Scientist: A methionine sits in a loop of our target, the C-terminal region of TonB from Asticcacaulis, offering a flexible, greasy side chain to a binding partner.

The target sequence is: MKRLLTVICLGMMTAGHSWADNPEPDTRDMSTKQLQTLVLSQSKSTPGRTYVKATMLATPASEAKRKYYPAAAKAAGQKGVALVECQFDQMGNLINCESMAEEPGGFGFGEATVTLAQKYFTLDMRDLHADSNNKWVKIMLCWPN

Our starting design, a 63-residue minibinder, is: MKLYKIPQKGGYFVSAKRLEENILKVILEYEKNGKKKVIEGYYDKDTRELYADEEQLKKYLAD

Computed backbone of the complex, before any changes:
């Protein structure tokens, strides 16, 4: 995990899944750790953004993740991972969040992660500079587990 | 207990504890007359408004 990435996952991750016998594995069968690896491999830093490390004062409770779970993913029994990039305000609210990567695609995990980040995350602003211009945080959220 | 909206324009939360889905119990650190001060309050994440009881409001308004 990179120093500029905040990862929030519920539950325990098991040992990694082997890929040796599947030339193109189905994302439905992938572990959360494998989905995180795919998301990280697909994410790229946006030129011109300055990324900062942030400590969280507050994060979403499990009930919030259940409430905002994407309907298509819930119907399919599909878990997922998404990475978003956000600006922030002086109170530590996340704003202007953008979905940068999601796995699997097409289930709405990116959009749901943007929603949760903006509603429930609160940064600890004590270690951040007052000038938030063009400063961004990276957040990876797991759905569910 | 009665809660009043804090006309807050600066400062930082230095503590947050989730009490309900959209309500955080917070400690706000702010500066007034060159001195750092703190109050306890309740922050609504949906409206982004800070509330406090009368004791904390009086502390916030005092010099």
């Amino acid at each position: 995990m990179k120093r500029l990435l905040t990862v929030i996952c519920l539950g325990m991750m098991t040992a990694g899944h082997s890929w040796a016998d599947n030339p193109e594995p189905d994302t439905r069968d992938m572990s959360t750790k494998q989905l995180q690896t795919l998301v990280l491999s697909q994410s790229k830093s946006t030129p011109g953004r300055t990324y900062v490390k942030a400590t969280m004062l507050a994060t979403p409770a499990s009930e919030a993740k259940r409430k905002y779970y994407p309907a298509a993913a819930k119907a399919a029994g599909q878990k997922g991972v998404a990475l978003v990039e956000c600006q922030f305000d002086q109170m530590g609210n996340l704003i202007n969040c953008e979905s940068m990567a999601e796995e699997p695609g097409g289930f709405g995990f990116g959009e749901a992660t943007v929603t949760l980040a903006q509603k429930y995350f609160t940064l600890d602003m004590r270690d951040l500079h007052a000038d938030s211009n063009n400063k961004w945080v990276k957040i990876m959220l797991c759905w569910p587990n | 207990m009665k809660l009043y909206k804090i006309p807050q324009k600066g400062g930082y939360f230095v503590s947050a504890k989730r009490l309900e889905e959209n309500i955080l119990k917070v400690i706000l650190e702010y500066e007034k007359n060159g001195k750092k001060k703190v109050i306890e309050g309740y922050y609504d994440k949906d409206t982004r408004e800070l509330y406090a009881d009368e004791e904390q409001l009086k502390k916030y308004l005092a010099d």

Colleague: That is the target's Met91, and the site also includes its helical Lys67 and Tyr120, a strand bearing Asn93, and loops bearing Leu57 and Arg126. Every structure here, and every gain, loss or tie, is a computational estimate rather than a measurement. Each mutant is made from and compared with the baseline, the best binder so far.

Scientist: Is the G11Y mutant predicted to strengthen or weaken binding?

Colleague: Predicted to weaken it, so the baseline stays. The binder's Gly11 lies in a loop, just brushing the target's Gln90 and Met91. With tyrosine there, no reliable pose emerges. The loop may need glycine's flexibility, or lack room for a ring.

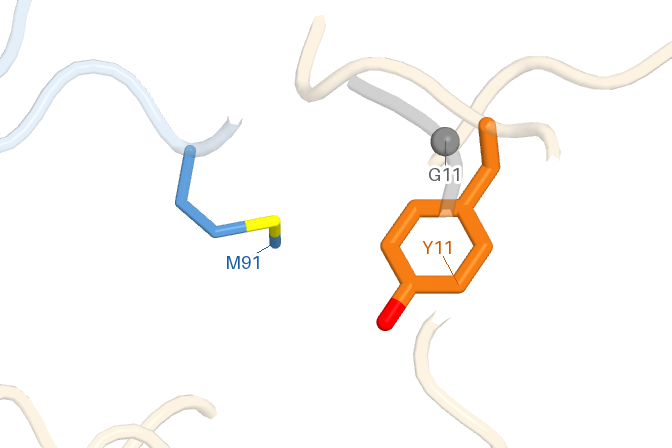
G11Y beside the target's Met91, with the old side chain in gray, the new one in orange and target residues in blue. Each close-up shows one of several predicted models, with close polar atoms joined by dashes; some don't hold up in repeat predictions, and the text doesn't count them.

Scientist: Does A16K together with E21I compromise recognition of the target?

Colleague: Yes, predicted recognition suffers badly, and both are dropped. The binder's Ala16, in its first strand, rests against the target's Leu57, while its loop residue Glu21 forms a salt bridge with the target's Lys67 and a hydrogen bond with Tyr120. The mutant cannot be placed confidently. A charged lysine may suit a leucine neighbor poorly, but the substitutions come together, so neither can be singled out.

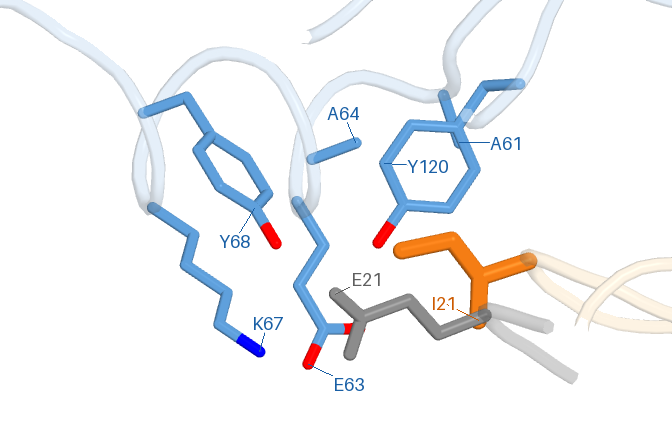
E21I with the target's Glu63, Ala64, Lys67 and Tyr120.

Scientist: Would L61K tighten or loosen the grip on the target?

Colleague: Tighten it, the prediction says, and this becomes the baseline. Position 61 is in the binder's helix, where neither leucine nor lysine keeps a steady contact with the target. The contacts don't explain the gain.

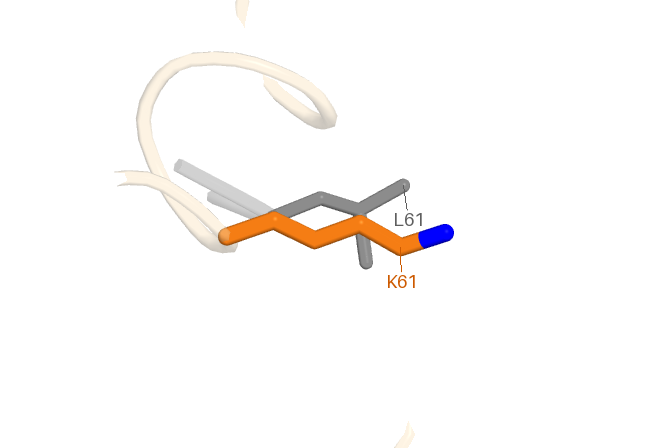
L61K, with no target residue near enough to be drawn.

Scientist: Is Y12H expected to make binding stronger or weaker?

Colleague: Neither; predicted binding stays about the same, and we keep tyrosine. The binder's Tyr12, in the first strand, lies against the target's Met125, whereas histidine leans on Arg126. One ring contact seems to stand in for another.

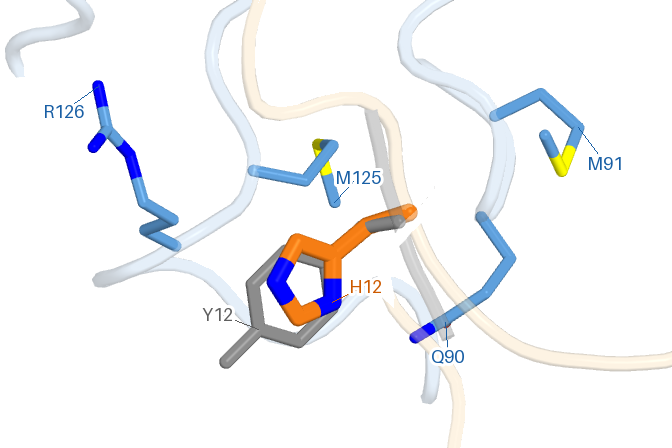
Y12H near the target's Met125 and Arg126.

Scientist: Does R48S impair recognition?

Colleague: Yes, severely in the prediction, so it is discarded. The binder's Arg48, in the fourth strand, rests on the target's Asn93. Serine makes no lasting contact, and the binder's Lys45 also stops packing against the target's Tyr120. Serine is probably too short to span the gap.

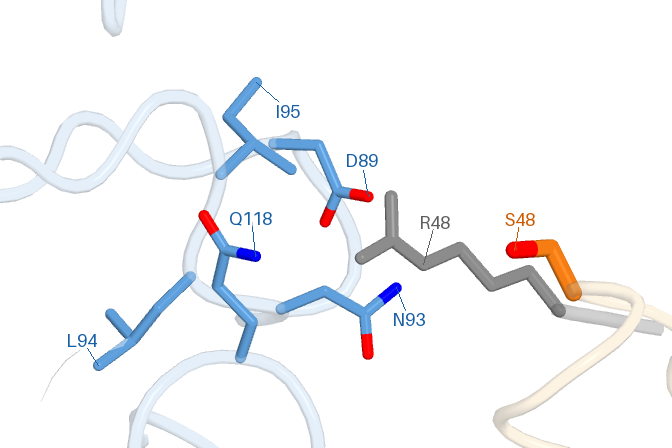
R48S with the target's Asp89, Asn93 and Gln118.

Scientist: Would E21R make the grip tighter or looser?

Colleague: Much looser, as modelled, and the baseline is unchanged. The binder's Glu21 pairs with the target's Lys67 and both hydrogen-bonds to and lies against Tyr120. With arginine, the pose becomes uncertain. A plausible cause is that one positive charge now faces another.

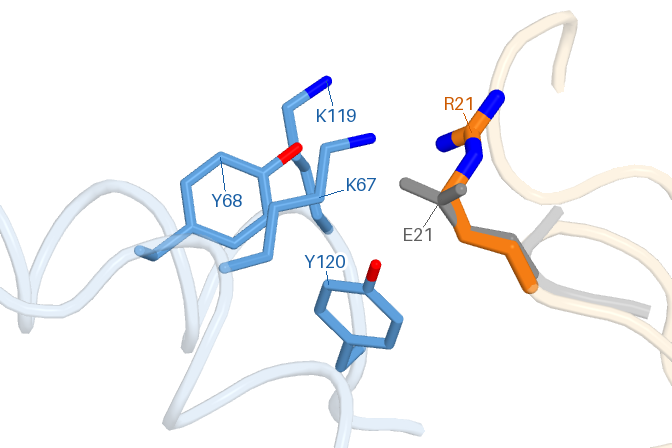
E21R near the target's Lys67, Lys119 and Tyr120.

Scientist: Is A16V with Y43F predicted to strengthen or weaken binding?

Colleague: Predicted to weaken it, so neither is kept. Valine meets the target's Leu57 as alanine does. In the binder's third strand, phenylalanine touches the target's Met91 and Asn93 but lacks the hydroxyl with which Tyr43 hydrogen-bonds to Asn93. The binder's Glu21 gains a hydrogen bond to the target's Tyr68, while the binder's Leu24, Lys45 and Arg48 lose packing. Either the missing hydroxyl or the bulkier valine could be shifting the fit.

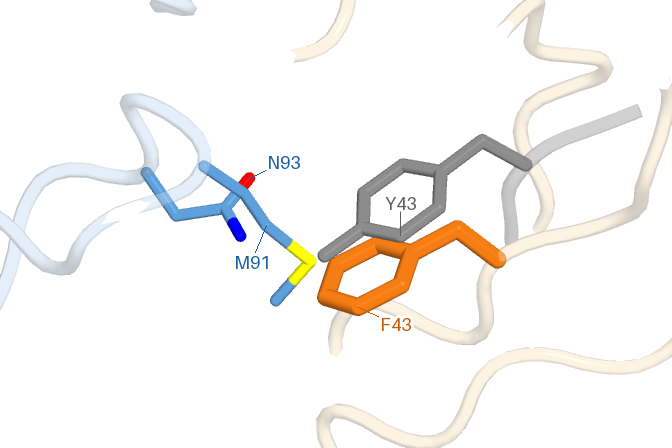
Y43F with the target's Met91 and Asn93.

Scientist: Do E21D and L24R together compromise recognition?

Colleague: Yes, the computed loss is large, and both are set aside. The binder's Leu24, in the second strand, sits against the target's Ala58, and the mutant has no dependable pose. Aspartate keeps the charge of the binder's Glu21 but may fall short of the target's Lys67 and Tyr120, while arginine brings charge to a nonpolar contact. Either could be responsible.

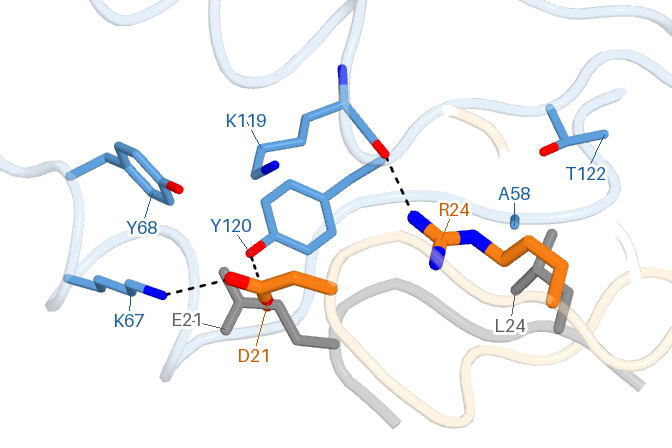
E21D and L24R with the target's Ala58, Lys67 and Tyr120.

Scientist: Would R48A tighten or loosen the grip?

Colleague: Loosen it greatly, by prediction, so arginine stays. Alanine loses the contact that the binder's Arg48 makes with the target's Asn93. The binder's Glu21 picks up the target's Tyr68 and Lys119, without making up the loss. Since serine and alanine both fare poorly, this position seems to need arginine's reach, its charge, or both.

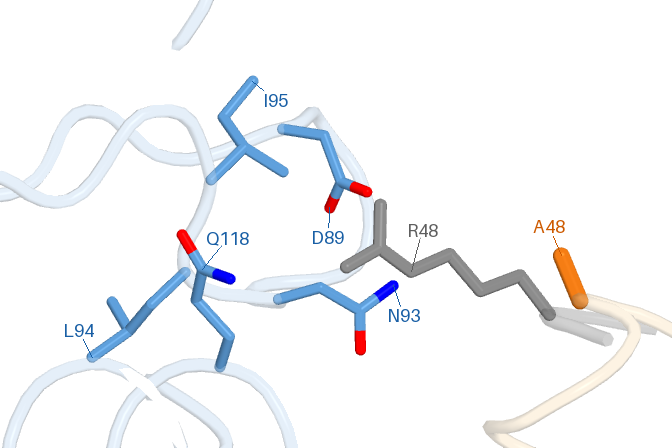
R48A with the target's Asp89, Asn93 and Leu94.

Scientist: Is the F13L mutant expected to bind more strongly or more weakly?

Colleague: More strongly, according to the prediction, and it is the new baseline. At this position in the binder's first strand, both phenylalanine and leucine nestle against the target's Met91. With leucine, the binder's Tyr43 also reaches Met91. The smaller side chain may let its neighbors close around the methionine.

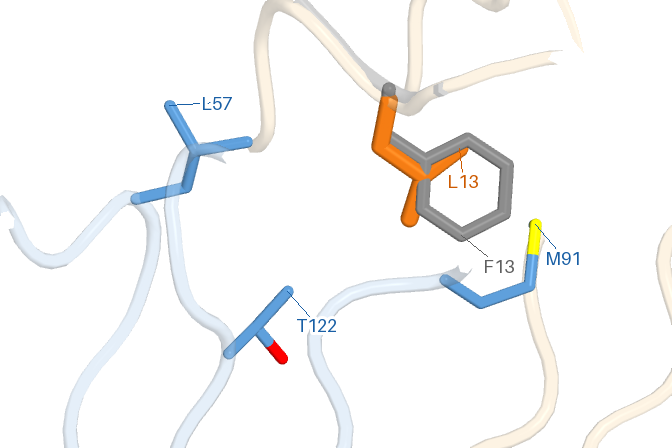
F13L with the target's Leu57, Met91 and Thr122.

Scientist: Does Q8K with Y43E compromise recognition?

Colleague: Yes, modelled recognition falls sharply, and we keep neither. Lysine lies against the target's Met91 as the binder's loop residue Gln8 does. Glutamate, though, only grazes the target's Asn93, giving up Tyr43's hydrogen bond there and its packing on Met91. The binder's Val14 and Arg18 lose hydrogen bonds and its Leu24 loses packing, though its Arg18 and Leu50 find new contacts. Losing the ring is a likely cause, but is not tested alone.

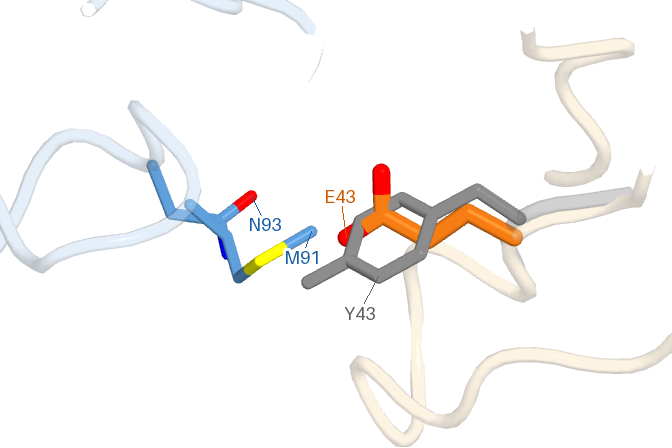
Y43E with the target's Met91 and Asn93.

Scientist: Would V14T plus D63N tighten or loosen the grip?

Colleague: Neither, likely; the prediction is about level and the baseline stands. The binder's Val14, in the first strand, touches the target's Arg126 and hydrogen-bonds to it through the backbone. Threonine, similarly branched, preserves both interactions. The binder's last residue has no steady target contact as aspartate or asparagine.

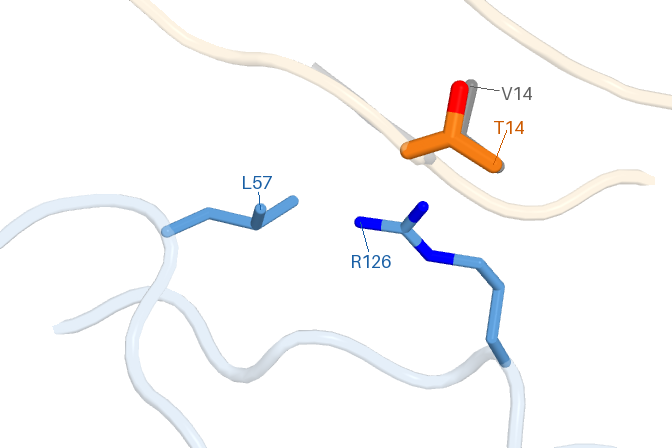
V14T with the target's Leu57 and Arg126.

Scientist: Is I6V with Y30F predicted to strengthen or weaken binding?

Colleague: Predicted to strengthen it, and both join the baseline. Position 6 is in a binder loop and position 30 in its second strand, and neither holds a steady target contact before or after. The interface offers no explanation, and we can't say which substitution helps.

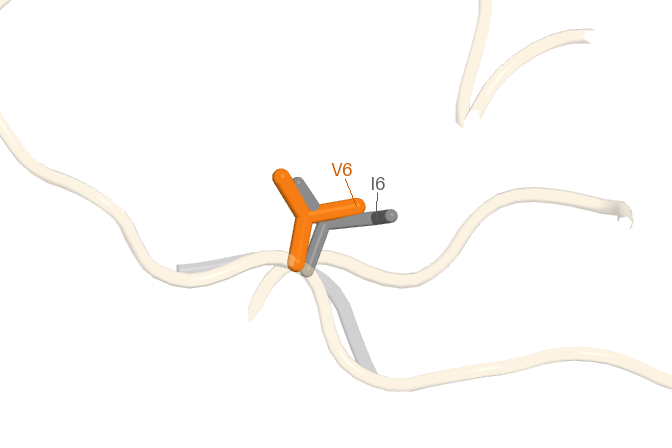
I6V, with no target residue within drawing range.

Scientist: Do G11E and K45M together impair recognition?

Colleague: Yes, heavily in the prediction, so both are dropped. The binder's loop residue Lys45 hydrogen-bonds to the target's Asn93, Thr122 and Phe121 backbone, and lies along Tyr120. The mutant yields no trustworthy pose. Methionine has similar length but no amino group to donate those bonds. Still, replacing the binder's Gly11, beside the target's Gln90 and Met91, already looks costly with tyrosine, so it may contribute.

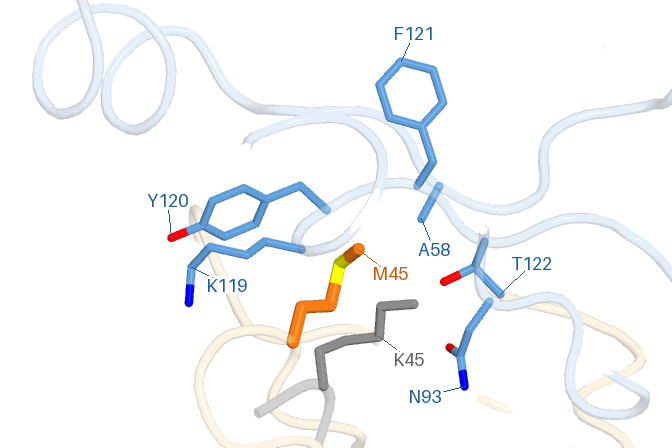
K45M with the target's Asn93, Tyr120, Phe121 and Thr122.

Scientist: Would Y12K with V14K tighten or loosen the grip?

Colleague: Loosen it a great deal, as computed, and the baseline holds. The binder's Tyr12 now covers the target's Met125, Arg126 and His129, with the binder's Val14 also against Arg126. With the lysines, the binder has no convincing placement. Histidine and threonine are tolerated at these respective positions, so positive charge near the target's arginine is a reasonable suspect.

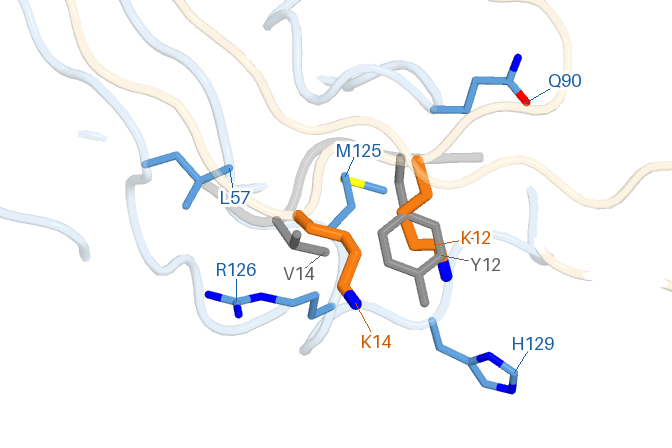
Y12K and V14K with the target's Met125, Arg126 and His129.

Scientist: Is E21I with L28Y expected to strengthen or weaken binding?

Colleague: Expected to strengthen it, and this becomes the baseline. Isoleucine gives up the binder's salt bridge to the target's Lys67 and hydrogen bond to Tyr120, instead packing against Glu63, Ala64 and Tyr120. In the binder's second strand, Tyr28 meets the target's Met91, as leucine does. The binder's Gly10 gains a backbone hydrogen bond to the target's Gln90, and the binder's Asp46 a hydrogen bond to the target's Tyr120.

Neither substitution earns sole credit, but the salt bridge appears replaceable by nonpolar packing. That casts suspicion on A16K in the earlier pairing with E21I, although the baseline has changed since.

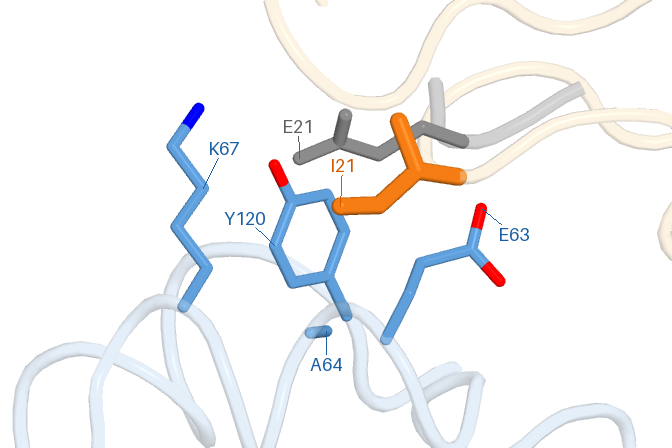
E21I with the target's Glu63, Ala64, Lys67 and Tyr120.

Scientist: Does S15A with R18E compromise recognition?

Colleague: Yes, the predicted drop is large, and neither is retained. Both lie in the binder's first strand, where position 15 only skims the target's Leu57 either way. The binder's Arg18 hydrogen-bonds to the backbone of the target's Thr59 and Tyr120 and rests on Ala61, whereas glutamate hardly reaches Pro60 and Ala61. The binder's Asp46 also loses its bond to the target's Tyr120. Glutamate cannot donate to backbone carbonyls, making it the likelier cause.

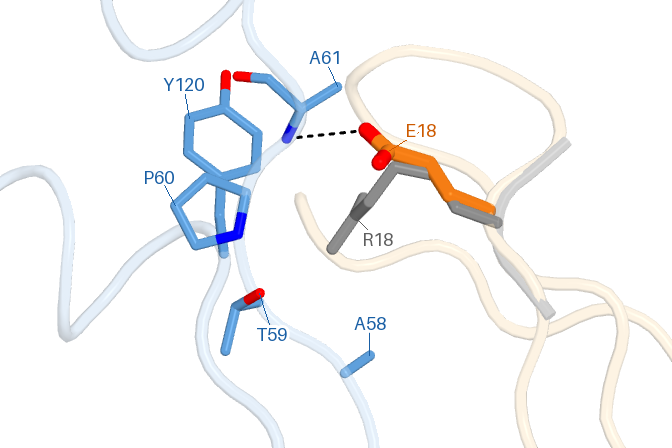
R18E with the target's Thr59, Pro60, Ala61 and Tyr120.

Scientist: Would I21T with L24F tighten or loosen the grip?

Colleague: Loosen it, in the prediction, so the baseline stays. Threonine hydrogen-bonds to the target's Glu63 and still touches Tyr120, but lacks isoleucine's packing on Glu63 and Ala64. Phenylalanine meets the target's Ala58, like leucine. The binder's Arg18 and Asp46 both lose hydrogen bonds to the target's Tyr120. Reduced packing or the larger ring may unsettle this region.

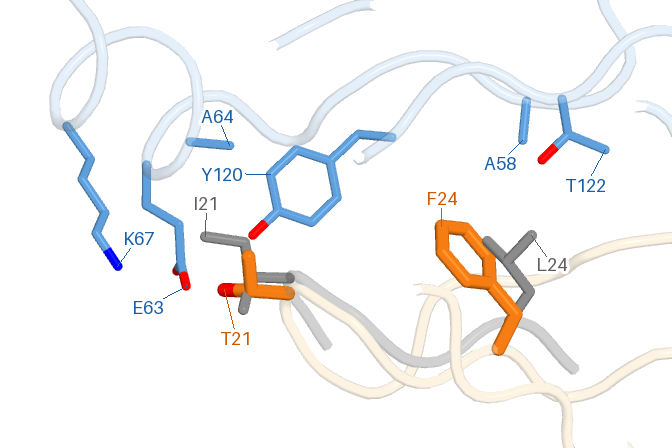
I21T and L24F with the target's Ala58, Glu63, Ala64 and Tyr120.

Scientist: Which design comes out best overall?

Colleague: The one carrying I6V, F13L, E21I, L28Y, Y30F and L61K. It is predicted to bind far better than the start, with a confidently modelled interface.

Its sequence is: MKLYKVPQKGGYLVSAKRLEINILKVIYEFEKNGKKKVIEGYYDKDTRELYADEEQLKKYKAD

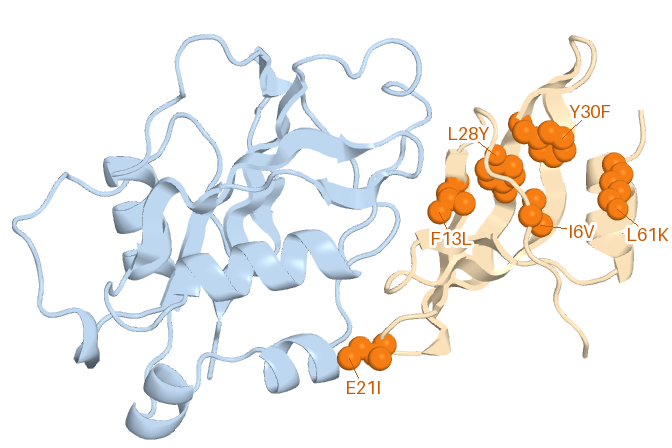
The final complex, with the target in pale blue, the binder in pale orange and side chains that differ from the start as orange spheres.

Scientist: So what does this target want from a binder?

Colleague: The predictions favor enclosing the target's Met91 with the binder's Leu13, Tyr28 and Tyr43, the last also hydrogen-bonding to the target's Asn93. They favor long, positive hydrogen-bond donors on the binder: Arg18 for the target's Thr59 and Tyr120 backbone, Lys45 for its Asn93, Phe121 and Thr122, and Arg48 for its Leu94 and Gln118 backbone. The binder's Asp46 complements the target's Lys119.

Nonpolar contacts complete the modelled fit, with the binder's Ala16, Ile21 and Leu24 against the target's Leu57, Ala64 and Ala58, respectively. Facing the target's Arg126, a ring at binder position 12 and a small branched residue at 14 suit best.

The predictions argue against shortening the binder's Arg48, replacing its Gly11 or putting arginine at 21. More tentatively, since these come from paired substitutions, they disfavor positive charge at binder positions 12, 14, 16 and 24, negative charge at 18 and 43, and losing the amino group at 45.